Mutating a nanobody against a bacterial acyl-CoA thioesterase

The target, an acyl-CoA thioesterase from Pseudomonadota: MDAYGHLNNTLYFRFFEQARVEWIEQLGFPVRSEAESGPVIIHADCTFLIPVNYPATAEVRLYAGRPGRSSLMTWYELYVEGDERMYASGSAKVVWMHVETGKSAPLPDSVRALFPD

The starting nanobody: QVQLVESGGGLVQAGDSLRLSCAASGRSFPIINMAWFRQAPGKEREFVAAIYWGNGKTYYADSVRGRFTISKDNAKNTVNLRMNSLKSEDTAIYYCAATTYYSLYRGQPESAFDYWGQGTQVTVSS

The two are predicted to dock like this:
Amino acid sequence: MDAYGHLNNTLYFRFFEQARVEWIEQLGFPVRSEAESGPVIIHADCTFLIPVNYPATAEVRLYAGRPGRSSLMTWYELYVEGDERMYASGSAKVVWMHVETGKSAPLPDSVRALFPD
Amino acid sequence: QVQLVESGGGLVQAGDSLRLSCAASGRSFPIINMAWFRQAPGKEREFVAAIYWGNGKTYYADSVRGRFTISKDNAKNTVNLRMNSLKSEDTAIYYCAATTYYSLYRGQPESAFDYWGQGTQVTVSS
């Protein structure tokens, strides 16, 4: 929270990350260090449209698309409970990388299967 | 631009079983969550069952828990609702619904779904 009682700008990225981690885990792909490969963010952005005033309950919506061999684009929208306006938007480019080598790895099968082409 | 087409509705007797299917088509973001809703004559549309596409986690309305089973077929891009021990109270138009985003929001409110089918009639006679 900043000095005016608004959501701190860096916290938007934390909300987006939470949605992303939970989404990937729900696909059956662990994001913990035990996996052979894991998602790494190589770019992220956020556009702050309407300041979030406390108290508020936020909802993050995550969209995924533009799959490559090892990469995936994700987009985010932030809403506040009881309000239909979009408060923030953002994106992140995700790359799967081998944990031991740091080299790119193919998308997990569970992620690939979401995109029939 | 997801299109949803329900099938499998019809007239059955109480105690019978029926299987509904919903086929999704079109190119857009991948489907993340699919659900069935129903609307009886003179009533508001109500939640029946939902399934998260990735991990297959399911939710059911209390009125159908133990009698209905929702499932998915990734290869056919379909969701199914097997309805056992049907009652006259299950008579309704059944709608398939979908969303193409993941949300941290709890529950399955009707407003969380962006895409809807035209519905299929299920009539249960005594």

The site on the target combines helix, strand and loop. Helices supply A19, E22, W23, Q26, L27 and L114. A strand runs from A58 to A64, with W75 on another strand, and loops add G65, R66, E81, F115 and P116. Residues are numbered sequentially along each chain, without an antibody numbering scheme.

Every structure and every effect on binding described here is a computed prediction, not a measurement. All mutations are in the nanobody, and each mutant is compared with the reference, the best design so far. The first reference is the starting nanobody, which cannot be placed on the target with confidence.

The first mutant combines I32V in CDR1 with L104Y in CDR3, and it comes out behind in the prediction. One side chain shrinks, while the other becomes a bulky aromatic. Neither design has a reliable binding mode, so contacts cannot explain the difference. Both mutations are dropped.

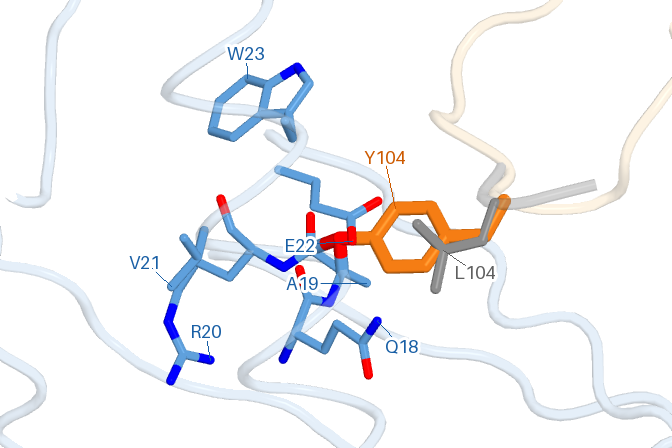
L104Y near target residues Q18 to W23, with the old side chain in gray, the new one in orange and the target's residues in blue. Each close-up shows one of several predicted models, with close polar atoms joined by dashes; the discussion ignores those that don't recur across predictions.

S28D and P30A in CDR1, together with W53R in CDR2, are predicted to be beneficial. The nanobody now takes up a defined position. Its A30 makes a backbone-to-backbone hydrogen bond with target A64 and rests against target L114 and F115. Proline has no backbone NH and restricts a loop's shape, so removing it plausibly allows this pairing. D28 only grazes target G65, and R53 lies loosely by target A113, L114 and P116. The credit cannot be divided among the three mutations, and all enter the new reference.

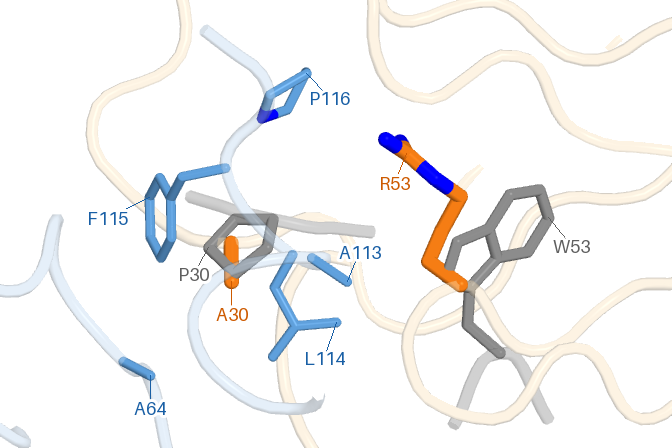
P30A and W53R beside target A64 and A113 to P116.

With R53S and G54A, both in CDR2, the next mutant comes out ahead in the prediction. The long arginine had only glancing contacts, and serine keeps just a faint one with target L114. Position 54 goes from brushing target L27 and L114 to packing against target Q26 and L27, so the added methyl group may fill a small space beside the helix. Meanwhile the nanobody's Y102 shifts its hydrogen bond from target E22 to Q26. Either mutation could account for the gain, and both are kept.

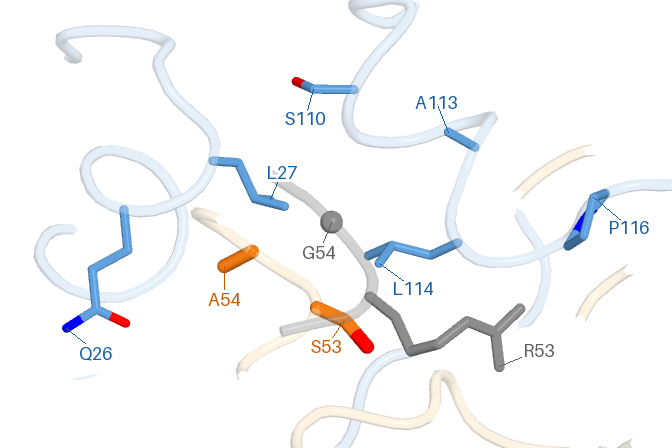
G54A and R53S near target Q26, L27, L114 and P116.

Pairing N55R in CDR2 with R106Y in CDR3 is predicted to be strongly deleterious. The complex can no longer be modelled reliably. In the reference, N55 only skims target Q26 and R106 has no lasting contact, so the old contacts do not explain a loss this large. The reference stays.

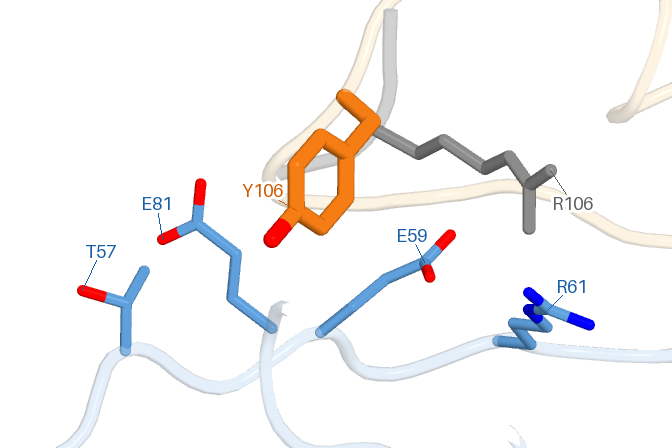
R106Y with target T57, E59, R61 and E81.

F29M, alone in CDR1, falls behind in the prediction. The phenylalanine lies against target Y63 and W75, whereas methionine reaches only Y63. The nanobody's Y102 gains a hydrogen bond to target E22, but this does not make up the difference. A flat ring probably covers these aromatic target residues better than a flexible chain of similar hydrophobicity. F29 is retained.

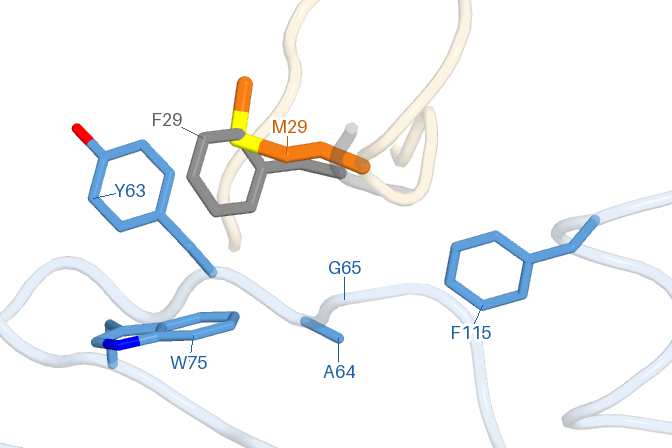
F29M beside target Y63, W75 and F115.

The CDR1 double mutant A30N and I32F comes out far behind in the prediction and has no dependable placement. In the reference, A30 sits against target L114 and F115 while pairing with the backbone of target A64, and I32 packs against target W23. Asparagine brings a larger, polar group to a hydrophobic patch, and phenylalanine needs more room than isoleucine. Either could disturb the loop's fit, and neither is kept.

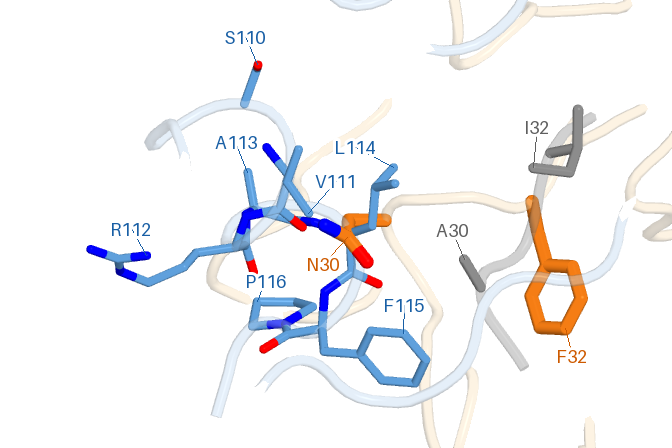
A30N and I32F, with the mutant laid onto the earlier design's pose, near target S110 to P116.

On its own, I32R in CDR1 is predicted to be highly deleterious. The isoleucine's contact with target W23 gives way to a complex with no well-defined arrangement. Arginine can stack on tryptophan in other settings, but here a long, charged side chain seems a poor substitute for a compact hydrophobic one. The reference keeps I32.

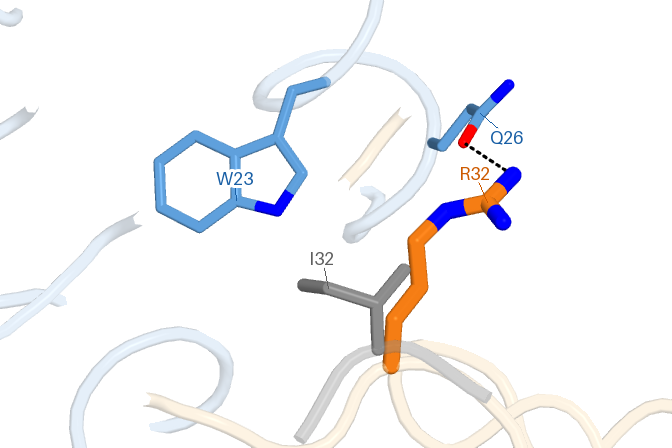
I32R near target W23 and Q26.

A triple mutant, with F29K in CDR1 and T100S and Y101K in CDR3, lands far behind in the prediction. Again the nanobody has no settled position. It gives up the ring of F29, which lay on target Y63 and W75, and that of Y101, which lay on target R61 and Y63. T100 had only light contact with target L62 and Y63. Lost ring packing is a likely cause, and K101 may also be repelled by target R61, though the effects cannot be separated. All three mutations are discarded.

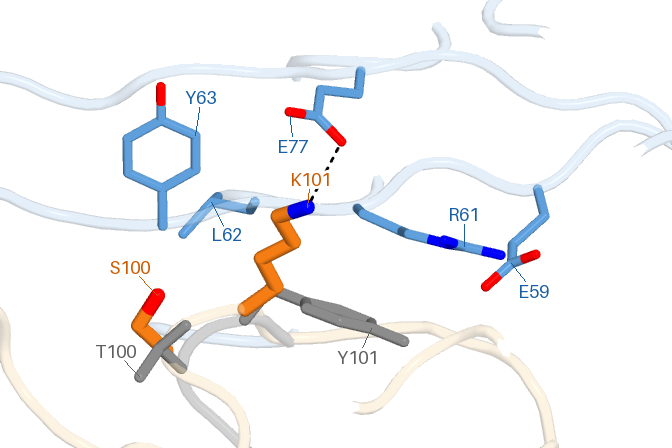
Y101K and T100S along target E59, R61, L62 and Y63.

Y52I in CDR2 and T99V in CDR3 together come out ahead in the prediction. Neither original residue has a steady contact with the target. Afterwards I52 just reaches target Q26, V99 still makes no regular contact, and the nanobody's Y102 moves its hydrogen bond from target Q26 back to E22. These small changes explain little, and the benefit may lie in how the loops are supported within the nanobody. This mutant becomes the reference.

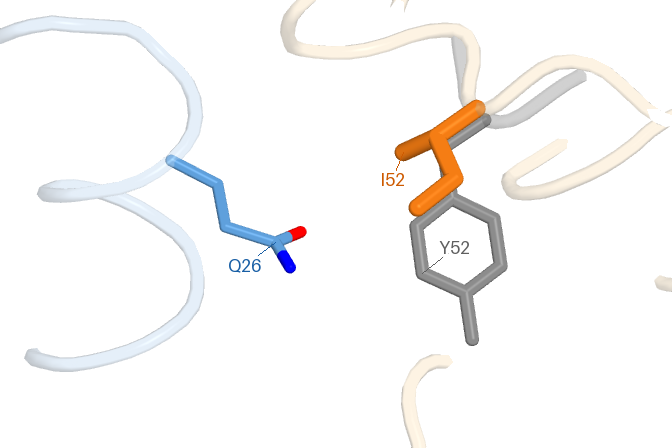
Y52I next to target Q26.

For F29Y in CDR1 with L104R in CDR3, the predicted effect is strongly deleterious. No trustworthy binding mode remains. The reference's F29 lies on target Y63 and W75. Its L104 nestles among target Q18, A19, E22 and V60 and hydrogen-bonds to V60 backbone to backbone. Arginine may be too long and too polar for that recess, despite the nearby glutamate, but the added hydroxyl at position 29 could also contribute. The pair is rejected.

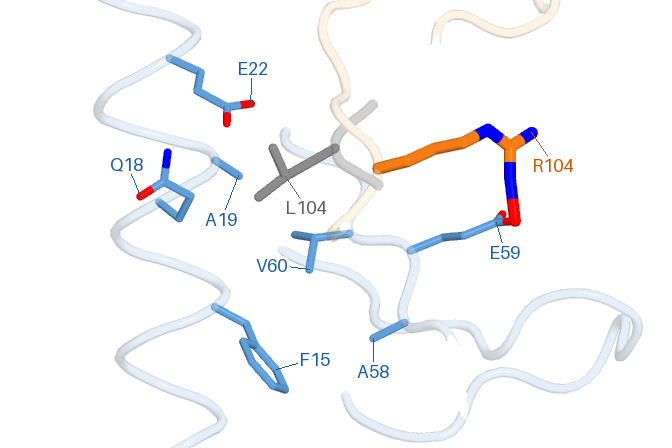
L104R among target F15, Q18, A19, E22 and V60.

Y101R and Q108K, both in CDR3, leave the mutant far behind in the prediction. Its position on the target is uncertain. Y101 had packed against target R61 and Y63, and Q108 had touched and hydrogen-bonded to target E81. Lysine looks a reasonable partner for that glutamate, so suspicion falls on the positive charge placed beside target R61. This would agree with the mutant containing Y101K, although neither change at 101 is tested alone. The reference is unchanged.

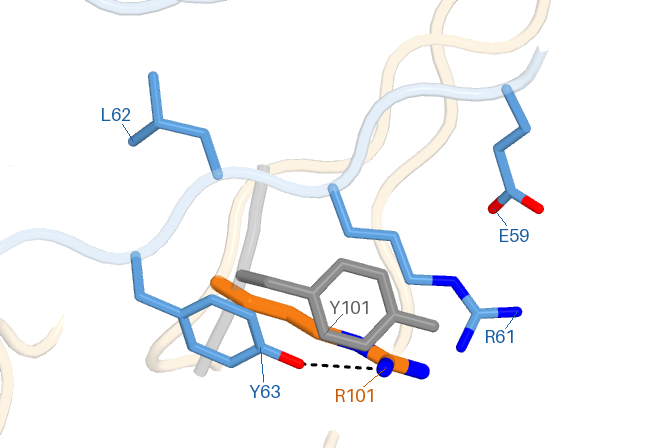
Y101R beside target E59, R61, L62 and Y63.

F29Y returns, now with L104V, and the combination is predicted to be deleterious. The complex remains well defined, with Y29 lying on target Y63 and W75 as phenylalanine did. V104 keeps the backbone bond to target V60 and the packing on target A19 and E22, but no longer packs against target Q18 or V60. Since the mutant with F29Y and L104R differs only at 104, its much larger loss points to the arginine. The present loss could come from either mutation, and both are set aside.

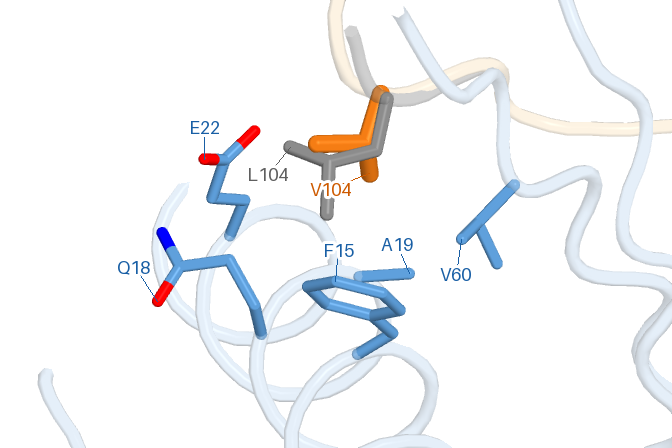
L104V among target F15, Q18, A19, E22 and V60.

The CDR3 pair L104T and Q108S comes out ahead in the prediction. Threonine packs only against target A19, covering less than leucine did. However, it keeps the backbone pairing with target V60 and adds a side-chain hydrogen bond to that residue's backbone. Valine has nearly the same shape but lacks the hydroxyl, which suggests that this polar bond repays the lost packing. S108 gives up the glutamine's contact with target E81, and the nanobody's Y105 now packs against and hydrogen-bonds to E81 instead. That exchange may also help, and both mutations are carried forward.

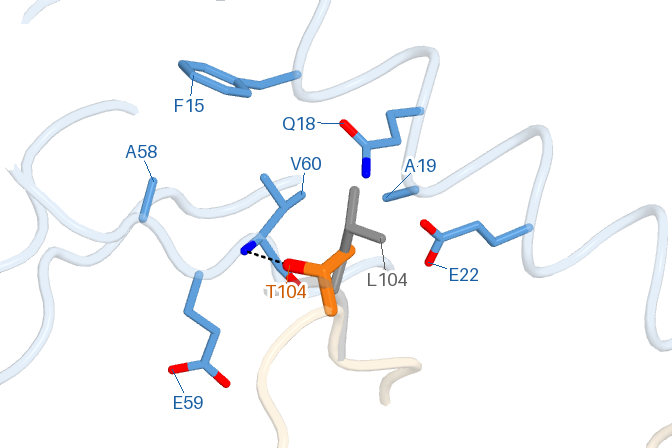
L104T near target A19, E22 and A58 to V60.

Y102F in CDR3 is predicted to be neutral. Removing the hydroxyl costs the hydrogen bond to target E22, but the ring still lies against target E22, W23 and Q26, and the backbone still pairs with target L62. Elsewhere in the nanobody, I52 packs against target Q26 and N55 bonds to the backbone of Q26, while I32 loses contact with target W23. The ring and backbone appear to matter more than the hydroxyl. With no gain, the reference keeps Y102.

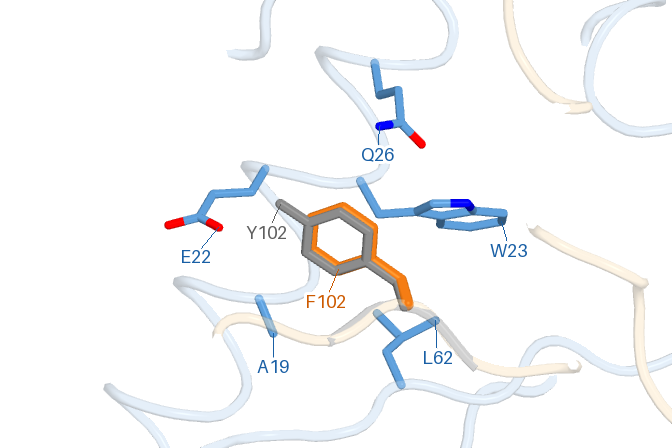
Y102F beside target A19, E22, W23, Q26 and L62.

Y105R, a single mutation in CDR3, is predicted to be beneficial. Like the tyrosine, arginine lies against target E59 and E81, but the hydrogen bond to E81 becomes a salt bridge. A positive charge probably suits this spot because it sits by both acidic side chains and the packing is preserved. The mutation is adopted.

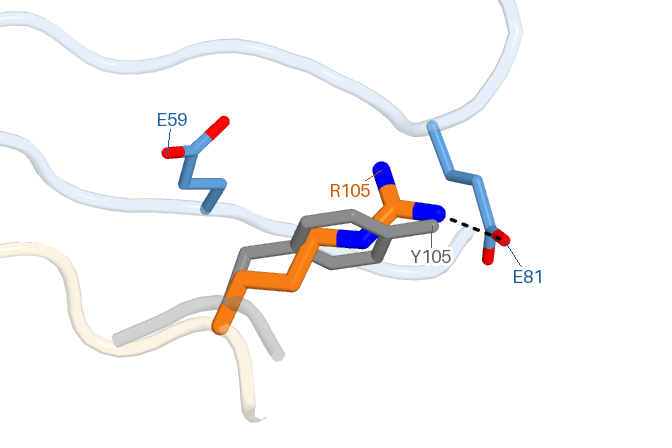
Y105R with target E59 and E81.

This last mutant is the best design overall, and it comes out far ahead of the starting nanobody in the prediction, with a confidently modelled interface. It carries S28D, P30A, Y52I, W53S, G54A, T99V, L104T, Q108S and Y105R.

Its sequence: QVQLVESGGGLVQAGDSLRLSCAASGRDFAIINMAWFRQAPGKEREFVAAIISANGKTYYADSVRGRFTISKDNAKNTVNLRMNSLKSEDTAIYYCAAVTYYSTRRGSPESAFDYWGQGTQVTVSS

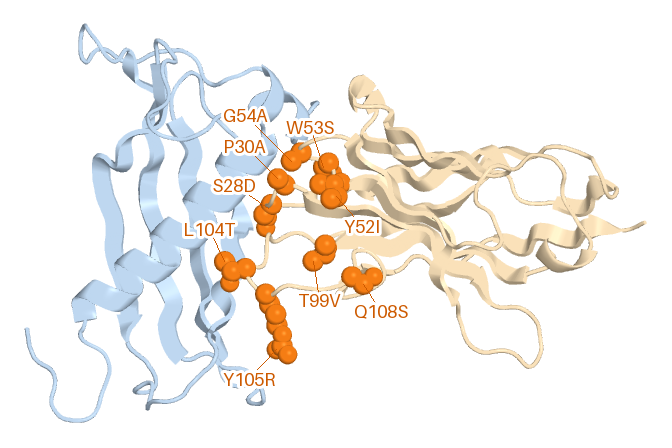
The whole final complex, with the target in pale blue, the nanobody in pale orange and side chains that differ from the start as orange spheres.

Against this target, the predictions favor a binder that pairs its backbone with the target's strand: nanobody A30 with target A64, Y102 with target L62, and T104 with target V60. Aromatic rings flank these bonds, with F29 on target Y63 and W75, Y101 on target R61 and Y63, and tyrosine or phenylalanine at 102 on target E22, W23 and Q26. Compact side chains fit closer in: A30 by target L114 and F115, I32 on target W23, and A54 on target Q26 and L27. Position 104 does well with threonine, whose hydroxyl can reach the target's backbone.

The favored polar contacts are R105 with target E81 and the unmutated S103 with target E59. Also unmutated, the nanobody's R27 bonds to the backbone of target L114 and rests on target F115, and its framework N77 touches target P116.

The predictions disfavor arginine at 32 or 104 and methionine in place of the ring at 29. Less certainly, because the mutations come in combinations, they warn against positive charge at 29 or 101, larger side chains at 30 and 32, and N55R with R106Y. Added positive charge is best supported at 105, where it meets the target's glutamates without displacing a hydrophobic contact.